Student: The target is toxin Res from Yersinia enterocolitica.

Target sequence: MMLYRIVMRRYLASTWTGYGAETYGGRWNHKGHAAIYLASSVSLAMLETLVHIQDSSTLSEFELFQIEIEDSNIMLLQPQDWPTNWRSDPAPATTMDIGTEWLESESSLGLLVPSTLVPTENNLLLNPRHKSFQTCLSSVQPLSFAFDPRLK

Starting binder: MDELSLEEIEEKLRRVRDRFAGSDNPYYQEIVEEVEELLEAIENGEFSDEDREHALDMLAYFGYI

This is the structural model for those sequences.
């Protein structure tokens, strides 16, 4: 499966560490647990980045990466296991509990979770502590990318 | 980008605090406490280079820079 990550150019050094999620938490992980968030398409990665930007006066330079994760090493969070409040803003503890339990289990390299922006599409959590993590990094490729200036 | 003023940093930190202040999730309450400590350091004239790097890291993570 091909997955995508957009990062601010200033913070490229932490692209594949899970530092941000470990330091500040995310929708699917508690603070103190490293995780890397990937999108199932370039367009979904763009939407996730655009809605994350809180200051419309500053469009920072961004880099786009692709990575290949073996389908056999990906689990799906089944729709029947989605908490009722999974789309809440700010993120609820219920989704953080689920993703953190999966991270601690190390049962797969990736976990497919629904996107709050496009609920018919998935994002993927990547576990940097999983035994296959270093191997999957060999597939990382930068892609030529810039946001269209009309996307203010 | 590397030239954000202290006033710009303070304004953006206040926006982070205000965004999460009403959350019932204890992890966002920790973010608010951390932001309040940074804002207090600015107010007291005790905002170190380490505090600045921490603030910029947090602001980038939450999408304010």
């Amino acid at each position: 499966m091909m997955l995508y990550r957009i990062v601010m150019r200033r913070y490229l050094a932490s692209t594949w560490t899970g530092y941000g999620a470990e330091t500040y938490g995310g929708r699917w992980n508690h603070k103190g647990h490293a995780a890397i968030y990937l999108a199932s398409s370039v367009s979904l990665a763009m939407l996730e980045t655009l809605v994350h930007i809180q200051d419309s006066s500053t469009l920072s330079e961004f880099e786009l990466f692709q990575i290949e994760i073996e389908d056999s090493n990906i689990m799906l969070l089944q729709p029947q296991d989605w908490p009722t409040n999974w789309r809440s803003d700010p993120a609820p503890a219920t989704t953080m509990d689920i993703g953190t339990e999966w991270l601690e289990s190390e049962s797969s390299l990736g976990l497919l979770v629904p996107s709050t922006l496009v609920p018919t599409e998935n994002n993927l959590l990547l576990n940097p502590r999983h035994k296959s993590f270093q191997t999957c990094l060999s597939s990382v490729q930068p892609l030529s990318f810039a946001f269209d200036p009309r996307l203010k | 980008m590397d030239e954000l003023s202290l006033e710009e940093i303070e304004e953006k930190l206040r926006r982070v605090r205000d965004r999460f202040a009403g959350s019932d999730n204890p992890y966002y309450q920790e973010i608010v406490e951390e932001v309040e400590e940074l804002l207090e350091a600015i107010e007291n004239g005790e905002f170190s280079d380490e505090d600045r790097e921490h603030a910029l890291d947090m602001l980038a993570y939450f999408g304010y820079i």

Tutor: All structures and binding changes here are computational predictions, not measurements.

Student: How does the first step, Asn25Tyr/Ala60Phe in the binder, fare?

Tutor: It is predicted to be tolerated, with no real gain, so the starting binder remains the working design. Loop residue Asn25 originally hydrogen-bonds to the backbone of target Ala91 and rests against target Met96, while Ala60, in helix 3, meets target Tyr11. Both become aromatic, but the variant's placement is too uncertain to say what the rings touch.

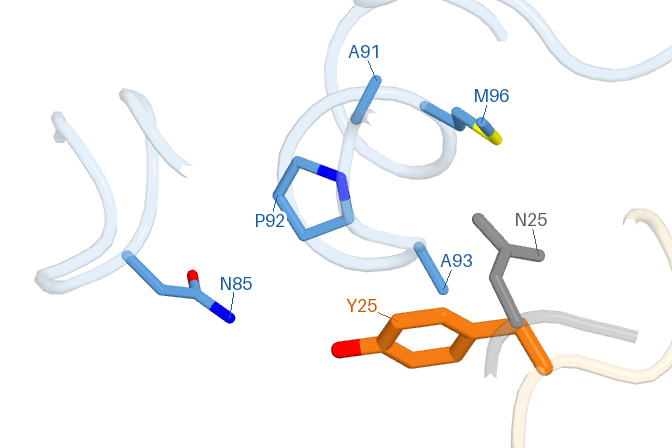
Asn25Tyr near target Ala91, Ala93 and Met96, with the old side chain gray, the new one orange and target residues blue. These views use one predicted model apiece and draw its polar contacts as dashes; the text follows the consensus of the predictions, so the two can differ.

Student: What about Arg15Gln/Tyr28Asn?

Tutor: That comes out behind in the prediction. Binder Arg15, in helix 1, forms a salt bridge with target Asp55 and a hydrogen bond to the backbone of target Gln54. Binder Tyr28, in helix 2, covers target Pro90, Ala91 and Met96. Losing either the charge or the ring could matter, though the new contacts are unresolved.

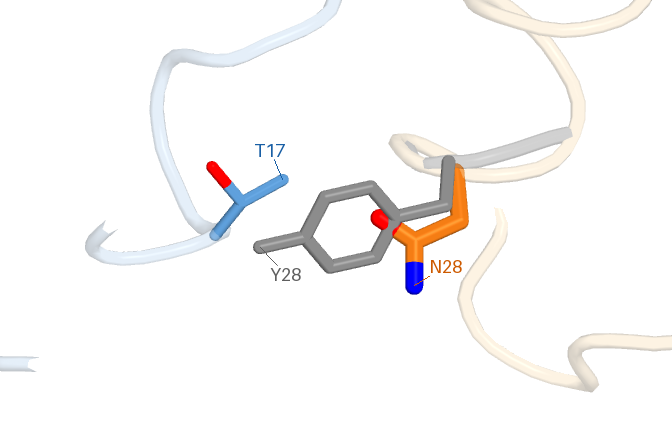
Tyr28Asn with target Thr17, the old binder overlaid on the new pose.

Student: And Tyr27Thr/Tyr61Leu/Ile65Glu?

Tutor: Together they are predicted to be damaging. Binder Tyr27 lies against target His30 and Lys31, and the terminal Ile65 only grazes the target. Binder Tyr61 contacts target Gly20 and Tyr24 and hydrogen-bonds to the backbone of target Gly25. Leucine cannot make that side-chain bond, a plausible cost, but there is no reliable pose to check.

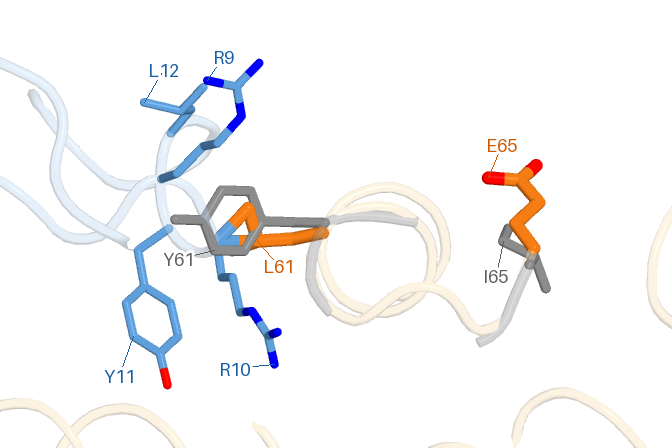
Tyr61Leu/Ile65Glu with target Arg10 and Tyr11, the old binder overlaid on the new pose.

Student: What does Tyr28Phe/His54Leu do?

Tutor: It falls behind in the prediction. Binder position 28 keeps a ring of the kind that covers target Pro90 but loses its hydroxyl. Binder His54, in helix 3 at the fringe of target Tyr24, becomes nonpolar. With the new arrangement uncertain, the contacts don't explain the loss.

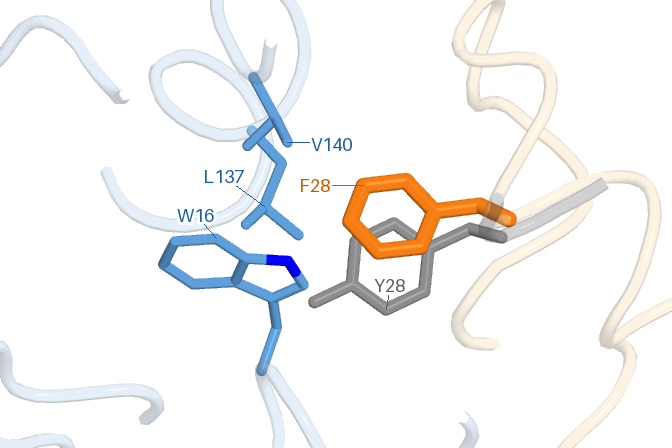
Tyr28Phe with target Trp16, Leu137 and Val140, the old binder overlaid on the new pose.

Student: How about Met1Gln/Met58Leu?

Tutor: The prediction is about level, so neither is kept. Binder Met1 touches target Ser60, while Met58, in helix 3, leans on target Tyr24 and hydrogen-bonds to it through its own backbone. Leucine could preserve both roles at 58, although this variant has no dependable pose.

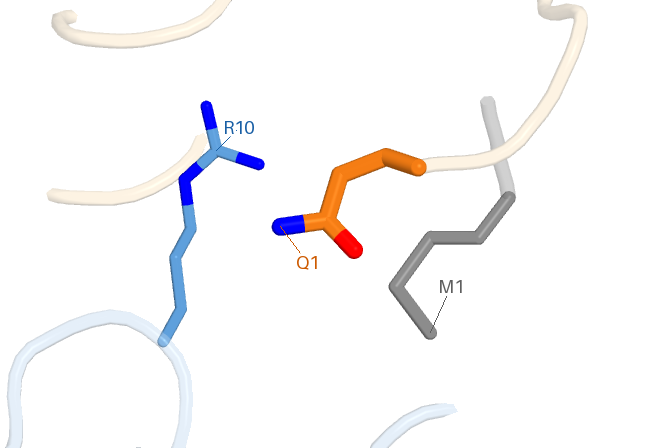
Met1Gln with target Arg10, the old binder overlaid on the new pose.

Student: What happens with His54Tyr/Gly63Trp?

Tutor: This pair is predicted to be damaging. Binder His54 only skims target Tyr24, but the backbone of Gly63, in the loop after helix 3, hydrogen-bonds to target His52 and Gln54. Tryptophan may obstruct that close approach; the new geometry is too doubtful to tell.

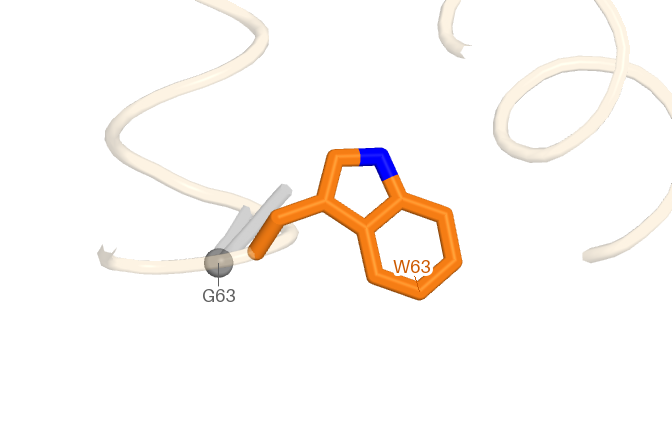
Gly63Trp, the old binder overlaid on the new pose, with no target residue near enough to draw.

Student: And Asp2Glu/Asn25Trp?

Tutor: In the prediction, it comes out behind. Binder Asp2 has no consistent partner. At 25, tryptophan removes the amide beside target Ala91 and may be too bulky for these surroundings, but its placement is unclear and neither replacement is isolated.

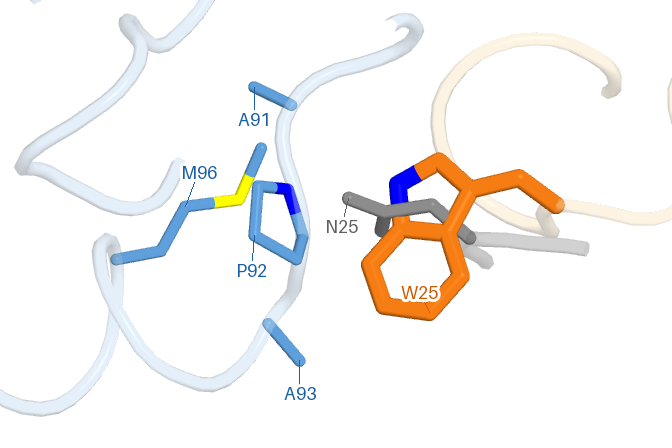
Asn25Trp near target Ala91, Pro92, Ala93 and Met96.

Student: What about Asn25Tyr/Tyr27Gly?

Tutor: It comes out far ahead in the prediction and becomes the working design. Binder Tyr25 trades asparagine's bond to target Ala91 for one to target His30, and nestles against target His30, Ala93 and Met96. Binder Tyr28 now bonds to the Ala91 backbone. Gly27, in helix 2, gives up the old ring's contact with target His30 and only brushes target Lys31.

Tyr25 brings no gain in the first step, where Tyr27 is still present, so removing one ring may make room for the other beside His30.

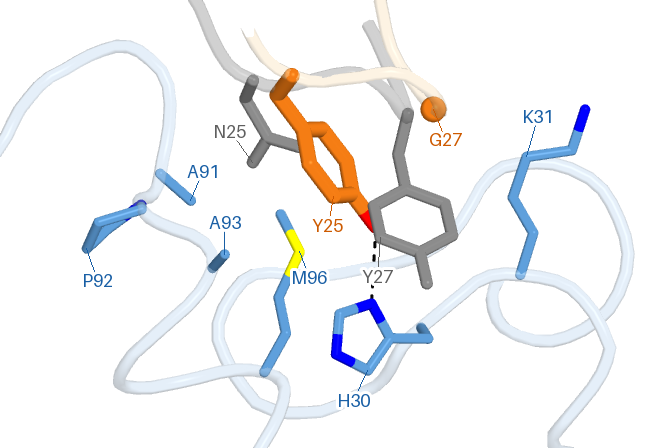
Asn25Tyr/Tyr27Gly among target His30, Lys31, Ala91, Ala93 and Met96.

Student: From there, how does Phe20Leu/Met58Leu/Tyr64Phe fare?

Tutor: It is predicted to be severely damaging, and no trustworthy pose emerges. In the working design, binder Phe20, Met58 and Tyr64 sit against target Pro90, Tyr24 and Gln54, respectively. Aromatic faces pair well with proline rings, so losing Phe20 from helix 1 is one possible cause.

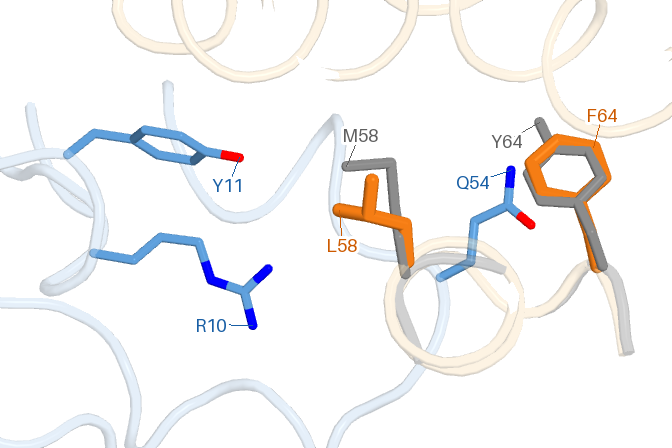
Met58Leu/Tyr64Phe with target Arg10, Tyr11 and Gln54, the old binder overlaid on the new pose.

Student: What comes of Glu3Asp/Arg19Tyr?

Tutor: The pair is tolerated in the prediction, and the working design stays. Binder position 3 has no regular contact either way. Where Arg19 hardly reaches the target, Tyr19 lies against target Asp89 and Pro90 and hydrogen-bonds to Asp89. The salt bridge from binder Lys12 to target Asp55 disappears, perhaps offsetting that gain.

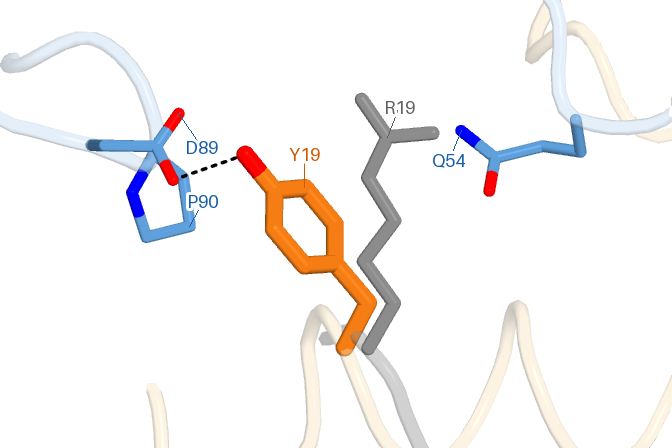
Arg19Tyr near target Gln54, Asp89 and Pro90.

Student: And Arg19Tyr/Ala60Phe/Tyr64Phe?

Tutor: This comes out slightly ahead in the prediction, and all three are carried forward. Binder Tyr19 again engages target Asp89 and Pro90, and Lys12 again loses its salt bridge. Binder Phe60 reaches target Met8 as well as alanine's partner, Tyr11, while loop residue Phe64 retains little contact with target Gln54. The wider nonpolar contact at 60 may help, though the credit cannot be separated.

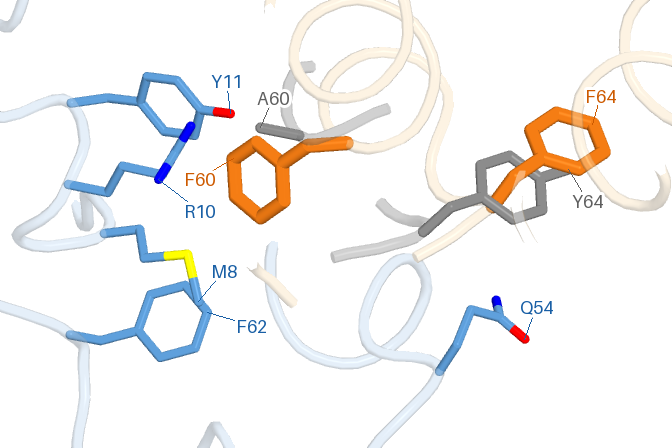
Ala60Phe/Tyr64Phe near target Met8, Tyr11, Gln54 and Phe62.

Student: What does Phe20Leu/Met58Leu/Phe60His do?

Tutor: It lands far behind in the prediction, with its placement unresolved. The binder loses the ring against target Pro90, changes the side chain against target Tyr24, and offers a more polar ring in place of the one on target Met8 and Tyr11. Both steps containing Phe20Leu fare badly, and their other shared replacement, Met58Leu, is tolerated earlier, so suspicion falls on position 20.

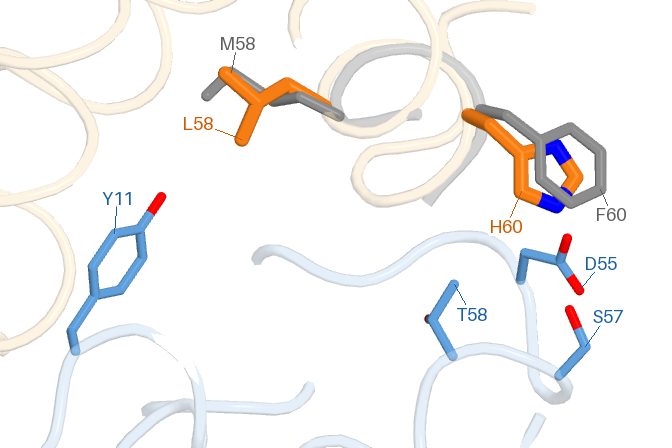
Phe60His/Met58Leu with target Tyr11, Asp55 and Ser57, the old binder overlaid on the new pose.

Student: How about Ile31Asn/Met58Leu?

Tutor: That is predicted to be advantageous, and both join the working design. In binder helix 2, Ile31 scarcely meets target Tyr24, whereas Asn31 hydrogen-bonds to target Lys31. Binder Leu58 keeps methionine's contacts with target Tyr24. Target Lys31 also gains a bond to the backbone of binder Gly27 but loses its salt bridge with binder Glu34, and binder Glu53 pairs with target Arg10. The rearranged polar contacts may explain the gain, though leucine could contribute.

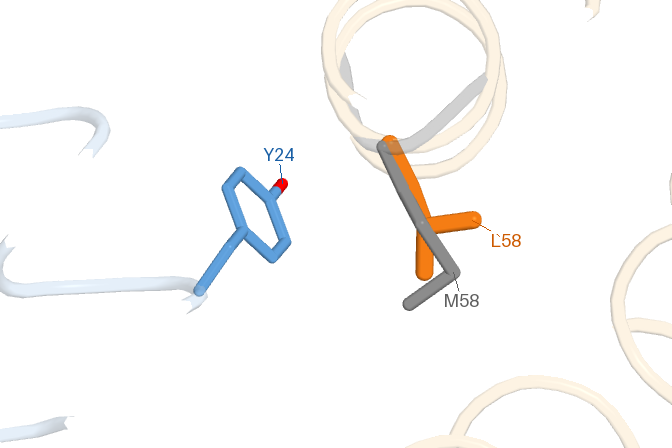
Met58Leu beside target Tyr24.

Student: What happens with Ser5Thr/Val32Ala?

Tutor: The prediction puts it far behind. Neither binder position holds a lasting target contact before or after, so direct contacts don't explain this. Elsewhere, binder Phe20 leaves target Pro90 and binder Tyr25 leaves target Ala93, although other contacts form. A smaller side chain at 32, in helix 2, might alter how the helices support the interface.

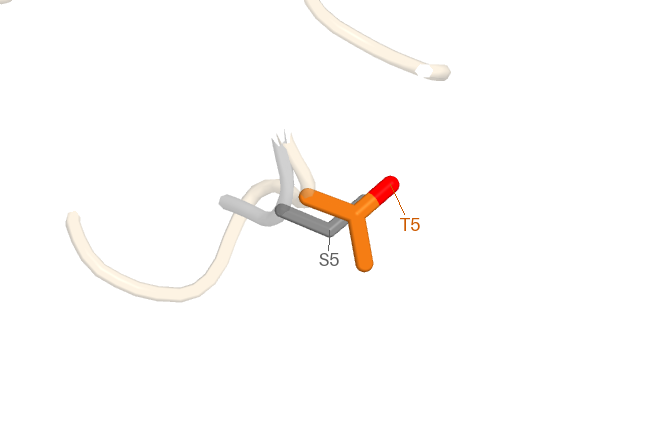
Ser5Thr, with no target residue near enough to draw.

Student: And Pro26Phe/Leu56Ile?

Tutor: These are predicted to be very damaging. Binder Pro26 has no stable partner, Leu56 just brushes target Tyr11, and the variant cannot be placed reliably. Proline often suits the start of a helix, and isoleucine favors helices less than leucine, so the cause may lie in the binder's own shape.

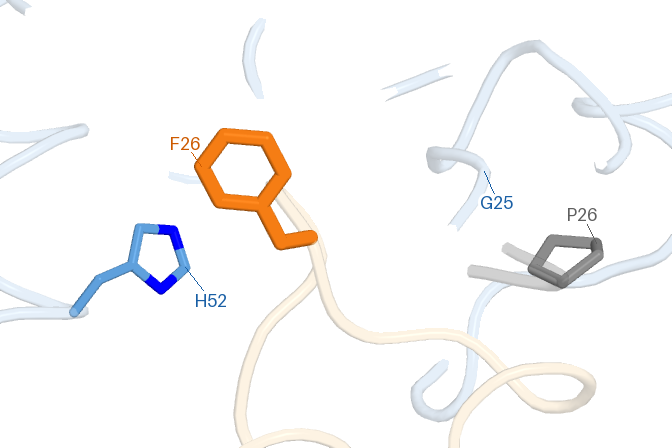
Pro26Phe with target Gly25 and His52, the old binder overlaid on the new pose.

Student: How does Phe20Val/Tyr61Leu/Gly63Gln fare?

Tutor: It comes out far behind in the prediction. The binder gives up one ring on target Pro90 and another on target Gly20 and Tyr24, along with the flexible glycine whose backbone bonds to target Gln54. The new contacts are uncertain. Each position figures in an earlier loss, but always alongside other replacements.

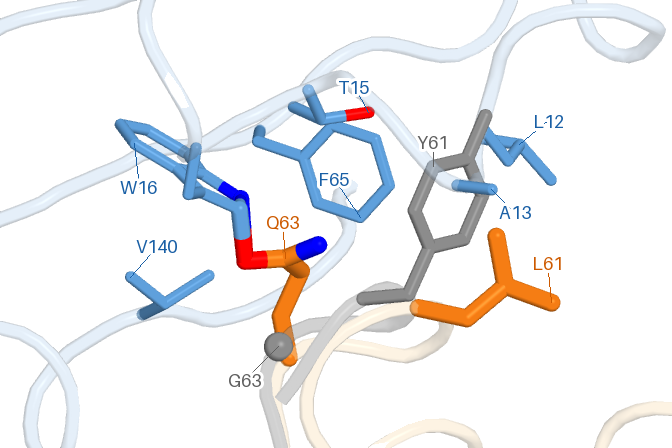
Gly63Gln/Tyr61Leu with target Leu12, Trp16 and Phe65, the old binder overlaid on the new pose.

Student: What about Glu30Gln/Leu58Tyr?

Tutor: It is damaging in the prediction. Binder Glu30, in helix 2, forms a salt bridge with target Lys31, which neutral glutamine hardly contacts. Binder Tyr58 still meets target Tyr24 but lacks leucine's backbone hydrogen bond. The whole binder shifts, and its Tyr19 loses the bond to target Asp89. Lost charge, added bulk or both could be responsible.

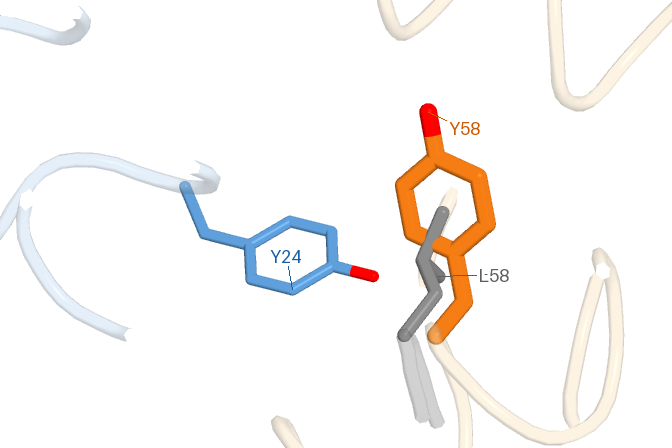
Leu58Tyr beside target Tyr24.

Student: What does Asp57Lys/Phe60Ser do?

Tutor: The predicted damage is large. Binder Asp57, in helix 3, touches and hydrogen-bonds to target Tyr24, and Phe60 by now fits against target Met8, Tyr11 and Phe62. Lysine reverses the charge and its side chain cannot accept a hydrogen bond, while serine offers little nonpolar surface. Either could hurt, though no clear pose confirms it.

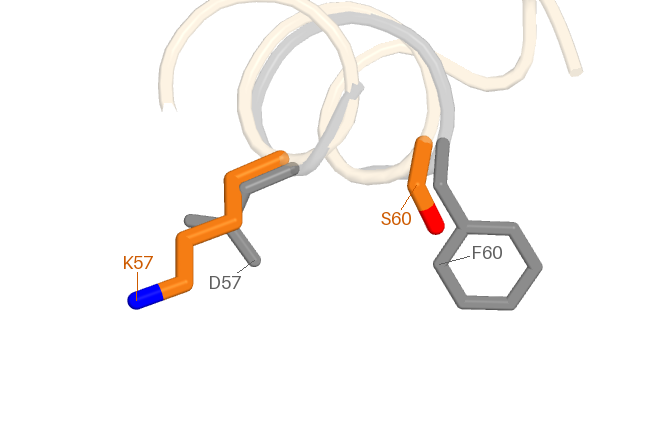
Phe60Ser/Asp57Lys, the old binder overlaid on the new pose, with no target residue near enough to draw.

Student: And Tyr19Val/Leu58Met?

Tutor: That pair comes out far behind in the prediction. Binder Val19 loses tyrosine's contacts with target Asp89 and only grazes target Pro90, while Met58 keeps the same contacts with target Tyr24. This suggests valine is too short for position 19, although the return to methionine may share the blame.

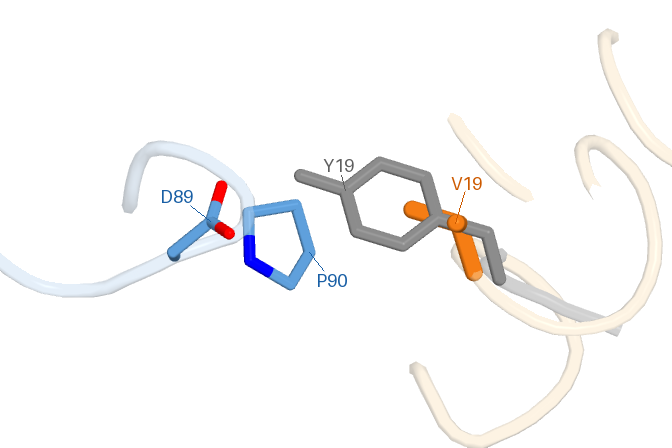
Tyr19Val near target Asp89 and Pro90.

Student: Which design is best overall?

Tutor: The one carrying Arg19Tyr/Asn25Tyr/Tyr27Gly/Ile31Asn/Met58Leu/Ala60Phe/Tyr64Phe. It comes out far ahead of the start in the prediction, with a confidently modelled interface.

Final binder: MDELSLEEIEEKLRRVRDYFAGSDYPGYQENVEEVEELLEAIENGEFSDEDREHALDLLFYFGFI

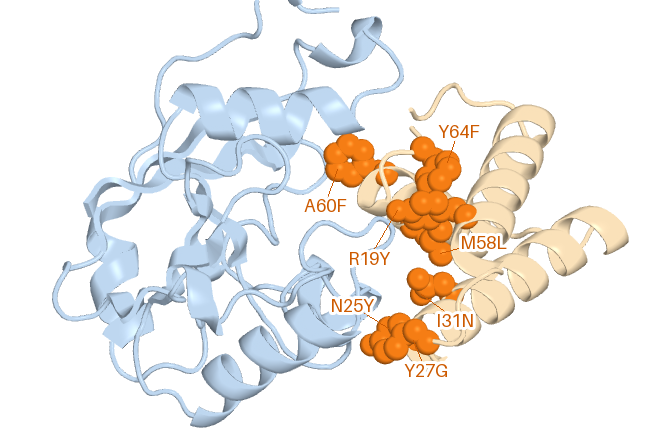
The whole final complex, target pale blue and binder pale orange, with side chains that differ from the start as orange spheres.

Student: So what does this target want from a binder?

Tutor: The predictions favor aromatic rings on two patches. Binder Tyr19, Phe20, Tyr25 and Tyr28 cover the target stretch from Asp89 to Met96, with Tyr25 also reaching target His30 when paired with Gly27. On the other patch, binder Phe60 meets target Met8, Tyr11 and Phe62, while binder Tyr61 and Phe62 join Asp57 and Leu58 around target Tyr24.

They also favor acidic or polar partners for positive charges: binder Glu30 and Asn31 for target Lys31, and binder Asp2 and Glu53 for target Arg10.

Because the replacements come in groups, the warnings are inferences. In the binder, avoid removing the rings at 19, 20, 28, 60 and 61, enlarging Gly63, putting tyrosine at 58, or losing the acids at 30 and 57. Be careful too with residues such as Pro26 and Val32, which may shape the interface without steadily touching the target.